Q: What is the target, and where does the binder sit?

A: The target is cyclic pyranopterin monophosphate synthase, an enzyme of molybdenum cofactor biosynthesis. The binder, a nanobody, sits on a group of strands and adjoining loops, where arginines surround small hydrophobic patches. All structures and outcomes here are computed predictions, untested by experiment.

Q: I number each chain sequentially, without an antibody scheme. The target is: MKKQQFSKMVDVSAKQPTVRVAVARGIVEVPATVMKLLRGGELHSPKGPIFQTAVVAGTMAAKRTSELIPLCHPLPVEGCEVTVRATGRRVVIEARVRTTDKTGVEMEALTAVSVAALTVYDMCKAVSQGIVIRDIRLLKKTGGKSDYRA

The starting nanobody is: QVQLQESGGGLVQAGGSLRLSCTTSGLTSDIDIYSWFRQAPGEEREFVGAIFWRSGSTDYADSVKGRFTISRDNAKNTFYLQMNSLKTEDTAVYYCAAMALFPKKSSGGYDYWGQGTQVTVSS

Predicted structure:
């Protein structure tokens, strides 16, 4: 029988560690009724502070990325900053993740903003159903074979 | 070092049009969201609209949708507010603003502001 090719995690044992940074952004569109909850840079809901809860959720998710994304290497997250804020009718989520390791942290940054966006959705849906997660994208990475900037 | 400068304000009759410009300088790659705000006498500053610079995606307050359009000119480091079908309630000082990645302020969210340009709509 021929062997079929299956998904596999890349062997990086021969690579040298470098400092790696990635920045991602997620966008959540929310209805005006949700934006009426904005006070002092925070959205408040019956479940509590939406933006602060999303910051915590995104931070936890960055550290659990290899549990969610099957072929990602486990990495020590050495720095993680998540911010969540409103620009109008859009909630803007940004994550910057840093490690020193043999693979980059693009997926950690993307996972952070993804789970933070889901948290915003979950906490806002009690107020209104017209919530849309629009853009989850990488903005910047450094420290690998080549740098990227969107 | 980031600087924003509005221009194009003035007096216009109701139903008329006006285009505001915001010229930007000292920009870094950390700034991607640019917005217009306005403030009428005795009122709080209110959001008018925003543009995400790289994608060109825009968003508007309900009070101006269909009448106002934000656009950009990458070559001139300038973004615009085209205001059509102007009403007397559009009378205000108009400000442009920019938001850095990972802003350092906890409220408002915009790190850089212009000085403002007056728009007056007469009946």
């Amino acid at each position: 029988m021929k062997k079929q090719q299956f998904s596999k995690m890349v062997d990086v044992s021969a690579k040298q560690p470098t400092v790696r940074v990635a920045v991602a952004r997620g966008i959540v569109e929310v209805p005006a009724t949700v934006m009426k909850l904005l006070r002092g840079g925070e959205l408040h809901s019956p479940k509590g502070p939406i933006f602060q809860t999303a910051v915590v959720a995104g931070t936890m998710a960055a550290k659990r990325t290899s549990e969610l994304i099957p072929l990602c290497h486990p990495l020590p997250v050495e720095g993680c900053e998540v911010t969540v804020r409103a620009t109008g009718r859009r909630v803007v989520i940004e994550a910057r993740v840093r490690t020193t390791d043999k693979t980059g942290v693009e997926m950690e940054a993307l996972t952070a903003v993804s789970v933070a966006a889901l948290t915003v959705y979950d906490m806002c849906k009690a107020v209104s159903q017209g919530i849309v997660i629009r853009d989850i994208r990488l903005l910047k990475k450094t420290g690998g074979k080549s740098d990227y900037r969107a | 070092q980031v600087q924003l400068q509005e221009s194009g304000g003035g007096l216009v009759q109701a139903g008329g049009s006006l285009r505001l410009s915001c010229t930007t300088s000292g920009l870094t790659s950390d700034i991607d969201i640019y917005s217009w705000f306005r403030q009428a006498p005795g009122e709080e500053r209110e959001f008018v609209g925003a543009i995400f610079w790289r994608s060109g995606s825009t968003d508007y307050a309900d009070s101006v949708k269909g009448r106002f359009t934000i656009s950009r000119d990458n070559a001139k480091n300038t973004f615009y507010l085209q205001m059509n079908s102007l009403k007397t309630e559009d009378t205000a000082v108009y400000y442009c603003a920019a938001m850095a990645l990972f802003p350092k302020k906890s409220s408002g969210g915009y790190d850089y502001w212009g000085q403002g340009t007056q728009v007056t709509v007469s009946s």

How do they meet?

A: The binder's CDR3 lies across the strands, with F102 against target V23, E81, E94, A95 and R96. CDR1 reaches target R25 and R149, while CDR2 meets target I27 and R90.

Q: Does S107Y weaken or strengthen binding?

A: It is predicted to strengthen it, and is carried forward. In CDR3, serine only grazes target G41, whereas tyrosine rests against G41, E42, F51 and Q52 and hydrogen-bonds to Q52. Binder G108 also gains backbone hydrogen bonds to target G41 and V84, so the ring may anchor this stretch of loop.

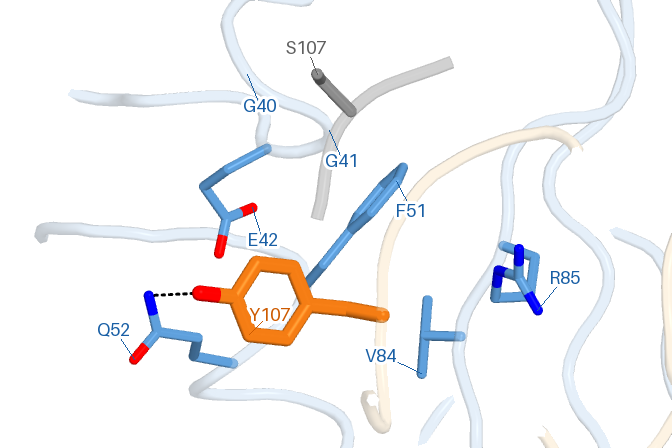
S107Y near target G41, E42, F51 and Q52, with the old binder laid onto the new pose, the old side chain gray, the new orange and target residues blue. Throughout, dashed lines are the polar contacts of just the one model drawn; the description keeps to bonds found in a majority of the models.

Q: Which binds more strongly, M99V/G109L or the best design so far?

A: The best design so far, by a wide predicted margin. In CDR3, valine keeps methionine's contact with target R85 but loses T87. Leucine adds packing against target G40 and G41, yet binder G108 loses its backbone bonds to target V84 and A86. Shorter reach or a distorted loop could be responsible.

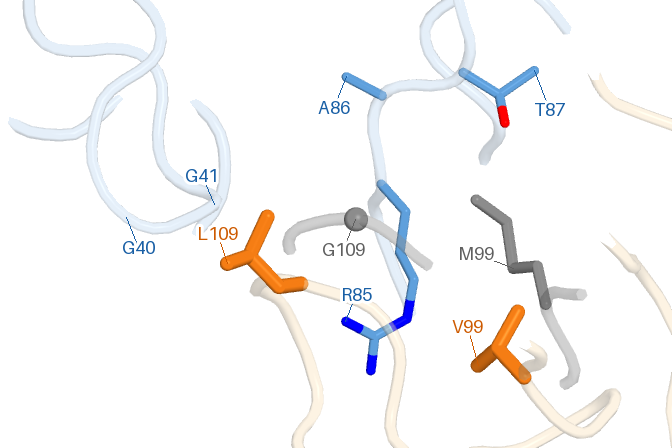
M99V/G109L beside target G40, G41, R85 and T87.

Q: How should I33V/F52W/S106T/G108L rank?

A: Above the best design so far in predicted binding, so all four substitutions are kept. The pose shifts. In CDR2, tryptophan retains target I27 and V92, leaves R25 and adds T87 and R90, while CDR1's shortened V33 lets go of target T87 and V92. In CDR3, positions 106 and 108 give up their backbone bonds to the target. The broader ring may compensate, but no substitution is isolated.

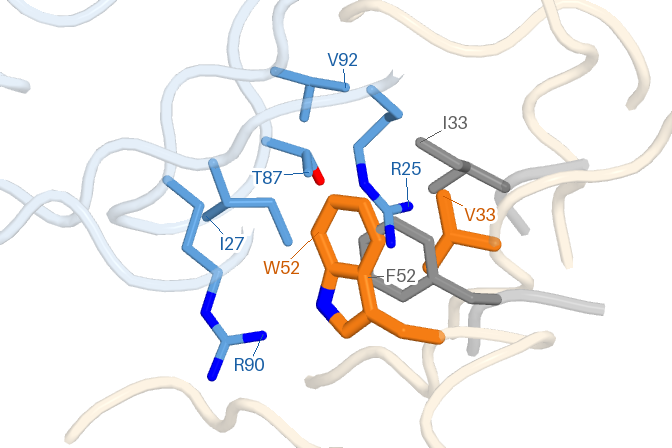
I33V/F52W among target R25, I27, T87, R90 and V92.

Q: Does L101F/F102W/L108Y/Y110L impair binding?

A: Yes, severely in the prediction, which cannot place this candidate reliably. Before these CDR3 changes, L101 touches target L139, F102 lies between target V23 and R96, L108 brushes target A86, and Y110 hydrogen-bonds to target T87. Bigger rings may crowd the site, and leucine lacks tyrosine's hydroxyl.

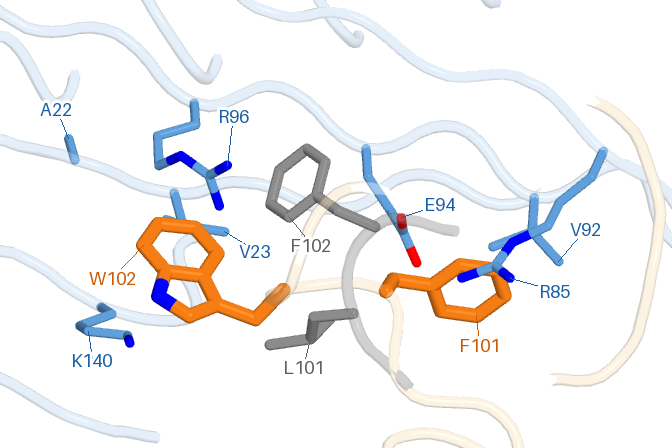
L101F/F102W laid onto the earlier pose, near target V23, E94 and R96.

Q: Does D59G/D111S weaken or strengthen binding?

A: It greatly weakens predicted binding, leaving no dependable pose. D59 in CDR2 forms a salt bridge with target R90, and D111 in CDR3 forms one with target R85. Neither replacement offers these arginines a negative charge, though this candidate cannot show which change matters.

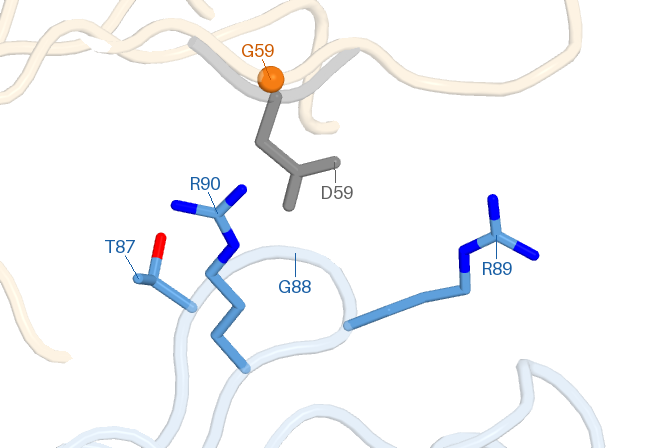
D59G laid onto the earlier pose, beside target T87, G88, R89 and R90.

Q: Rank G109N against the best design so far: which binds more strongly?

A: The best design so far is predicted to be much stronger. Asparagine keeps the backbone hydrogen bond to target R85 and adds a bond to the backbone of A86, so contacts do not explain the drop. Perhaps CDR3 needs glycine's small size or backbone freedom here.

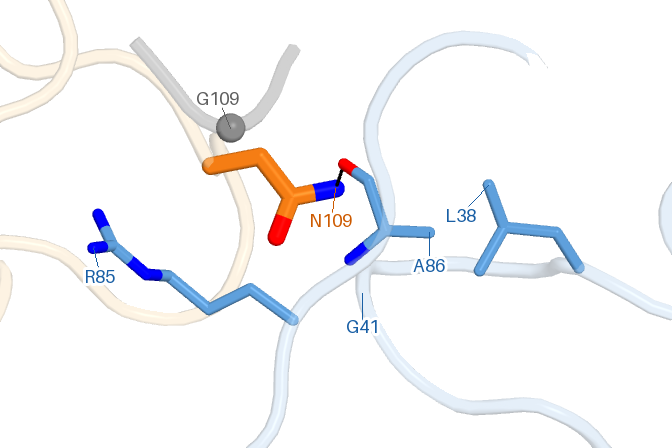
G109N beside target L38, G41, R85 and A86.

Q: Where does D59G rank on its own?

A: Far below the best design so far in predicted binding, with no trustworthy pose. This substitution is therefore damaging even with binder D111 intact. Losing the salt bridge to target R90 is a plausible cause, and glycine may also loosen CDR2.

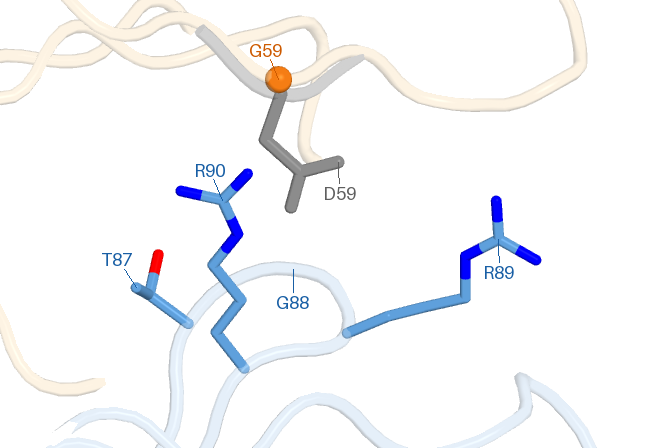
D59G alone, laid onto the earlier pose near target R89 and R90.

Q: Does A100F impair binding?

A: Yes, modelled binding falls sharply, and the nanobody's placement becomes uncertain. This CDR3 alanine hydrogen-bonds to target R85 through its backbone. Phenylalanine could in principle do the same, so the cause is unclear, but its bulk might reshape the loop.

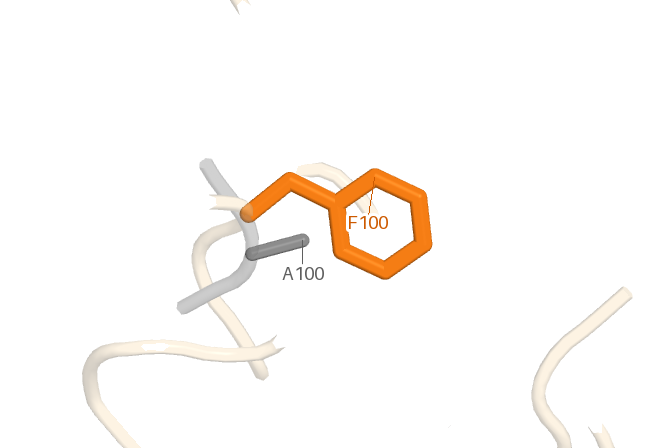
A100F, with no target residue close enough to be drawn.

Q: Does T106S/Y110K weaken or strengthen binding?

A: It is expected to weaken it greatly, and no reliable pose emerges. In CDR3, T106 only skims target R85, whereas Y110 both leans on and hydrogen-bonds to target T87. Lysine removes that ring and brings positive charge toward an arginine-rich surface, making it the likelier cause, though it is not tried alone.

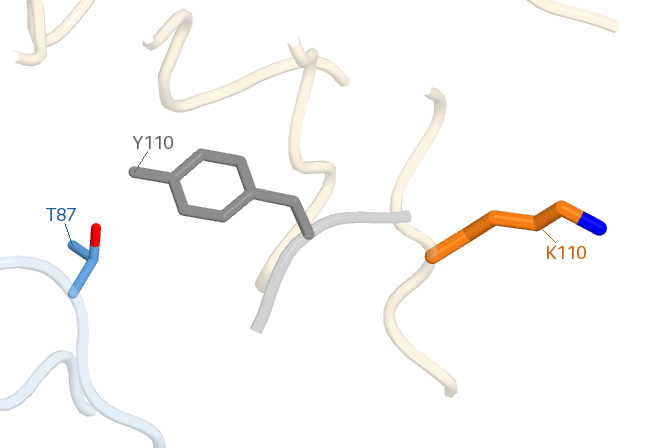
Y110K laid onto the earlier pose, beside target T87.

Q: Which is stronger, V33I/M99I/T106P/L108G or the best design so far?

A: The best design so far is predicted to bind more strongly. Binder I33 makes only glancing contact, and I99 keeps methionine's partners, target R85 and T87. Binder P106 and G108 restore backbone bonds to target V84. However, the pose shifts, separating binder W52 from target R90 and binder L101 from target L139, and breaking binder A100's bond to target R85. Those losses may outweigh the gains.

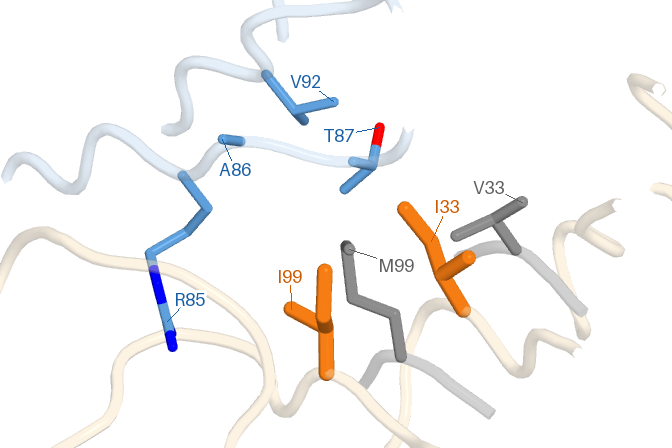
V33I/M99I near target R85, A86, T87 and V92.

Q: How should W52P/F102Y rank?

A: Far below the best design so far, with no credible predicted pose. Proline removes the CDR2 ring covering target I27, T87, R90 and V92, and constrains the backbone. Tyrosine adds a hydroxyl where binder F102 is already closely surrounded. Either could disrupt the fit.

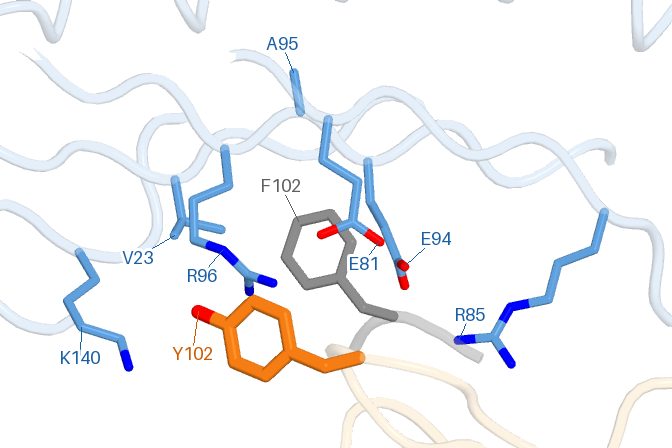
F102Y laid onto the earlier pose, among target V23, E81, E94 and R96.

Q: Does S29R/D111N impair binding?

A: No, it improves predicted binding, and both substitutions are carried forward. In CDR1, arginine lies against target R149, which serine hardly reaches, despite their like charges. In CDR3, asparagine gives up the salt bridge to target R85. Elsewhere, binder D30 gains a salt bridge to target K140 and binder D32 escapes the like charge of target E94, although binder D62 and L101 lose target R89 and L139, respectively. A better-seated CDR1 may explain the gain, but neither substitution can take sole credit.

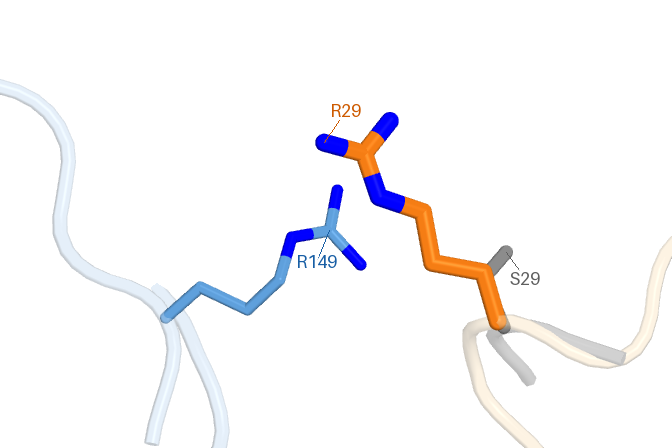
S29R beside target R149.

Q: Does D30S/S57N/D59E/G109L weaken or strengthen binding?

A: It weakens computed binding greatly, leaving the pose unresolved. D30S removes the charge that pairs CDR1 with target K140 and R149. S57N alters a hydrogen-bond partner of target R90, and D59E lengthens a CDR2 side chain that by now touches the target only lightly. G109L again replaces the glycine whose backbone bonds to target R85. Their shares cannot be separated.

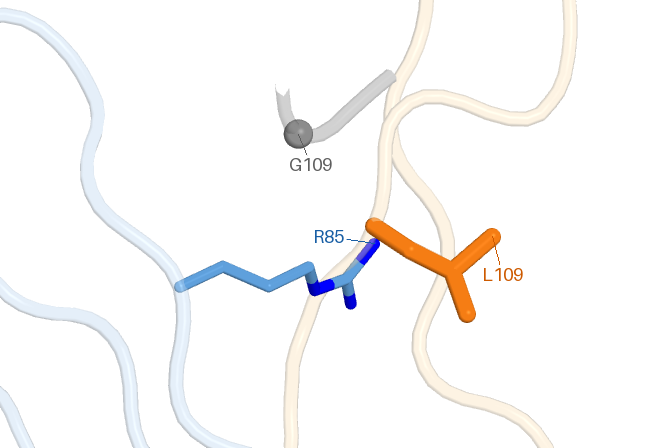
G109L laid onto the earlier pose, beside target R85.

Q: Rank L108G/N111D against the best design so far: which binds more strongly?

A: The best design so far, by a large computed margin. These CDR3 reversions restore backbone bonds to target G41 and V84 and the salt bridge to R85. Meanwhile, binder D30 loses target K140, binder R54 stops packing against target A150, and binder F102 loses target E81. Local gains may come at the expense of the wider fit.

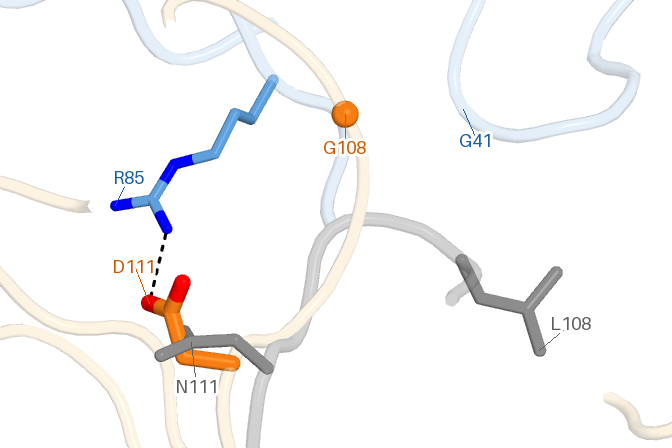
L108G/N111D near target G41 and R85, with the old binder laid onto the new pose.

Q: Does L101I/F102L impair binding?

A: Yes, heavily according to the prediction, which finds no convincing pose. Binder L101 rests on target E94, and binder F102 spans target V23, E81, T83, E94, A95 and R96. Both replacements remain hydrophobic, suggesting that shape matters: isoleucine branches nearer the backbone, and leucine lacks a broad, flat ring.

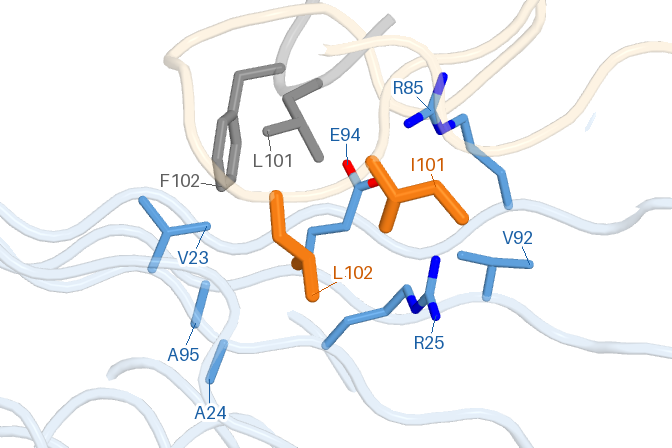
L101I/F102L laid onto the earlier pose, near target V23, E94 and A95.

Q: Which design is best overall?

A: The one carrying S29R/I33V/F52W/S106T/S107Y/G108L/D111N. It ranks far above the start in predicted binding, with moderate confidence in its modelled interface. Its sequence is: QVQLQESGGGLVQAGGSLRLSCTTSGLTRDIDVYSWFRQAPGEEREFVGAIWWRSGSTDYADSVKGRFTISRDNAKNTFYLQMNSLKTEDTAVYYCAAMALFPKKTYLGYNYWGQGTQVTVSS

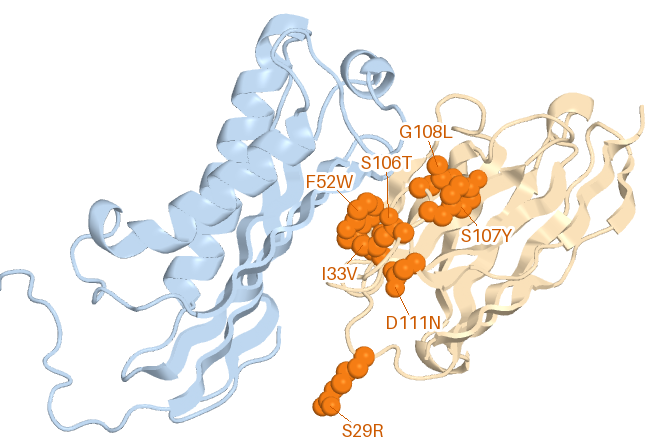
The final complex, with the target pale blue, the binder pale orange and side chains that differ from the start as orange spheres.

Q: What does this target want from a binder?

A: The predictions favor hydrophobic and aromatic side chains across the strands: binder F102 between target V23 and R96, binder W52 on target R90 and V92, and binder M99 and Y110 on target T87. Tyrosine at binder position 107 is the only gain shown in isolation, although its early contacts do not persist. Around this core, they favor binder aspartates 30 and 32 facing target K140, R149 and R25, and keeping binder D59. Small residues suit binder positions 100 and 109, whose backbones bond to target R85.

They disfavor enlarging those small residues, and every candidate replacing binder F102 or Y110 fares badly, though always alongside other substitutions. They also caution against adding a local hydrogen bond or salt bridge when contacts elsewhere are lost in exchange.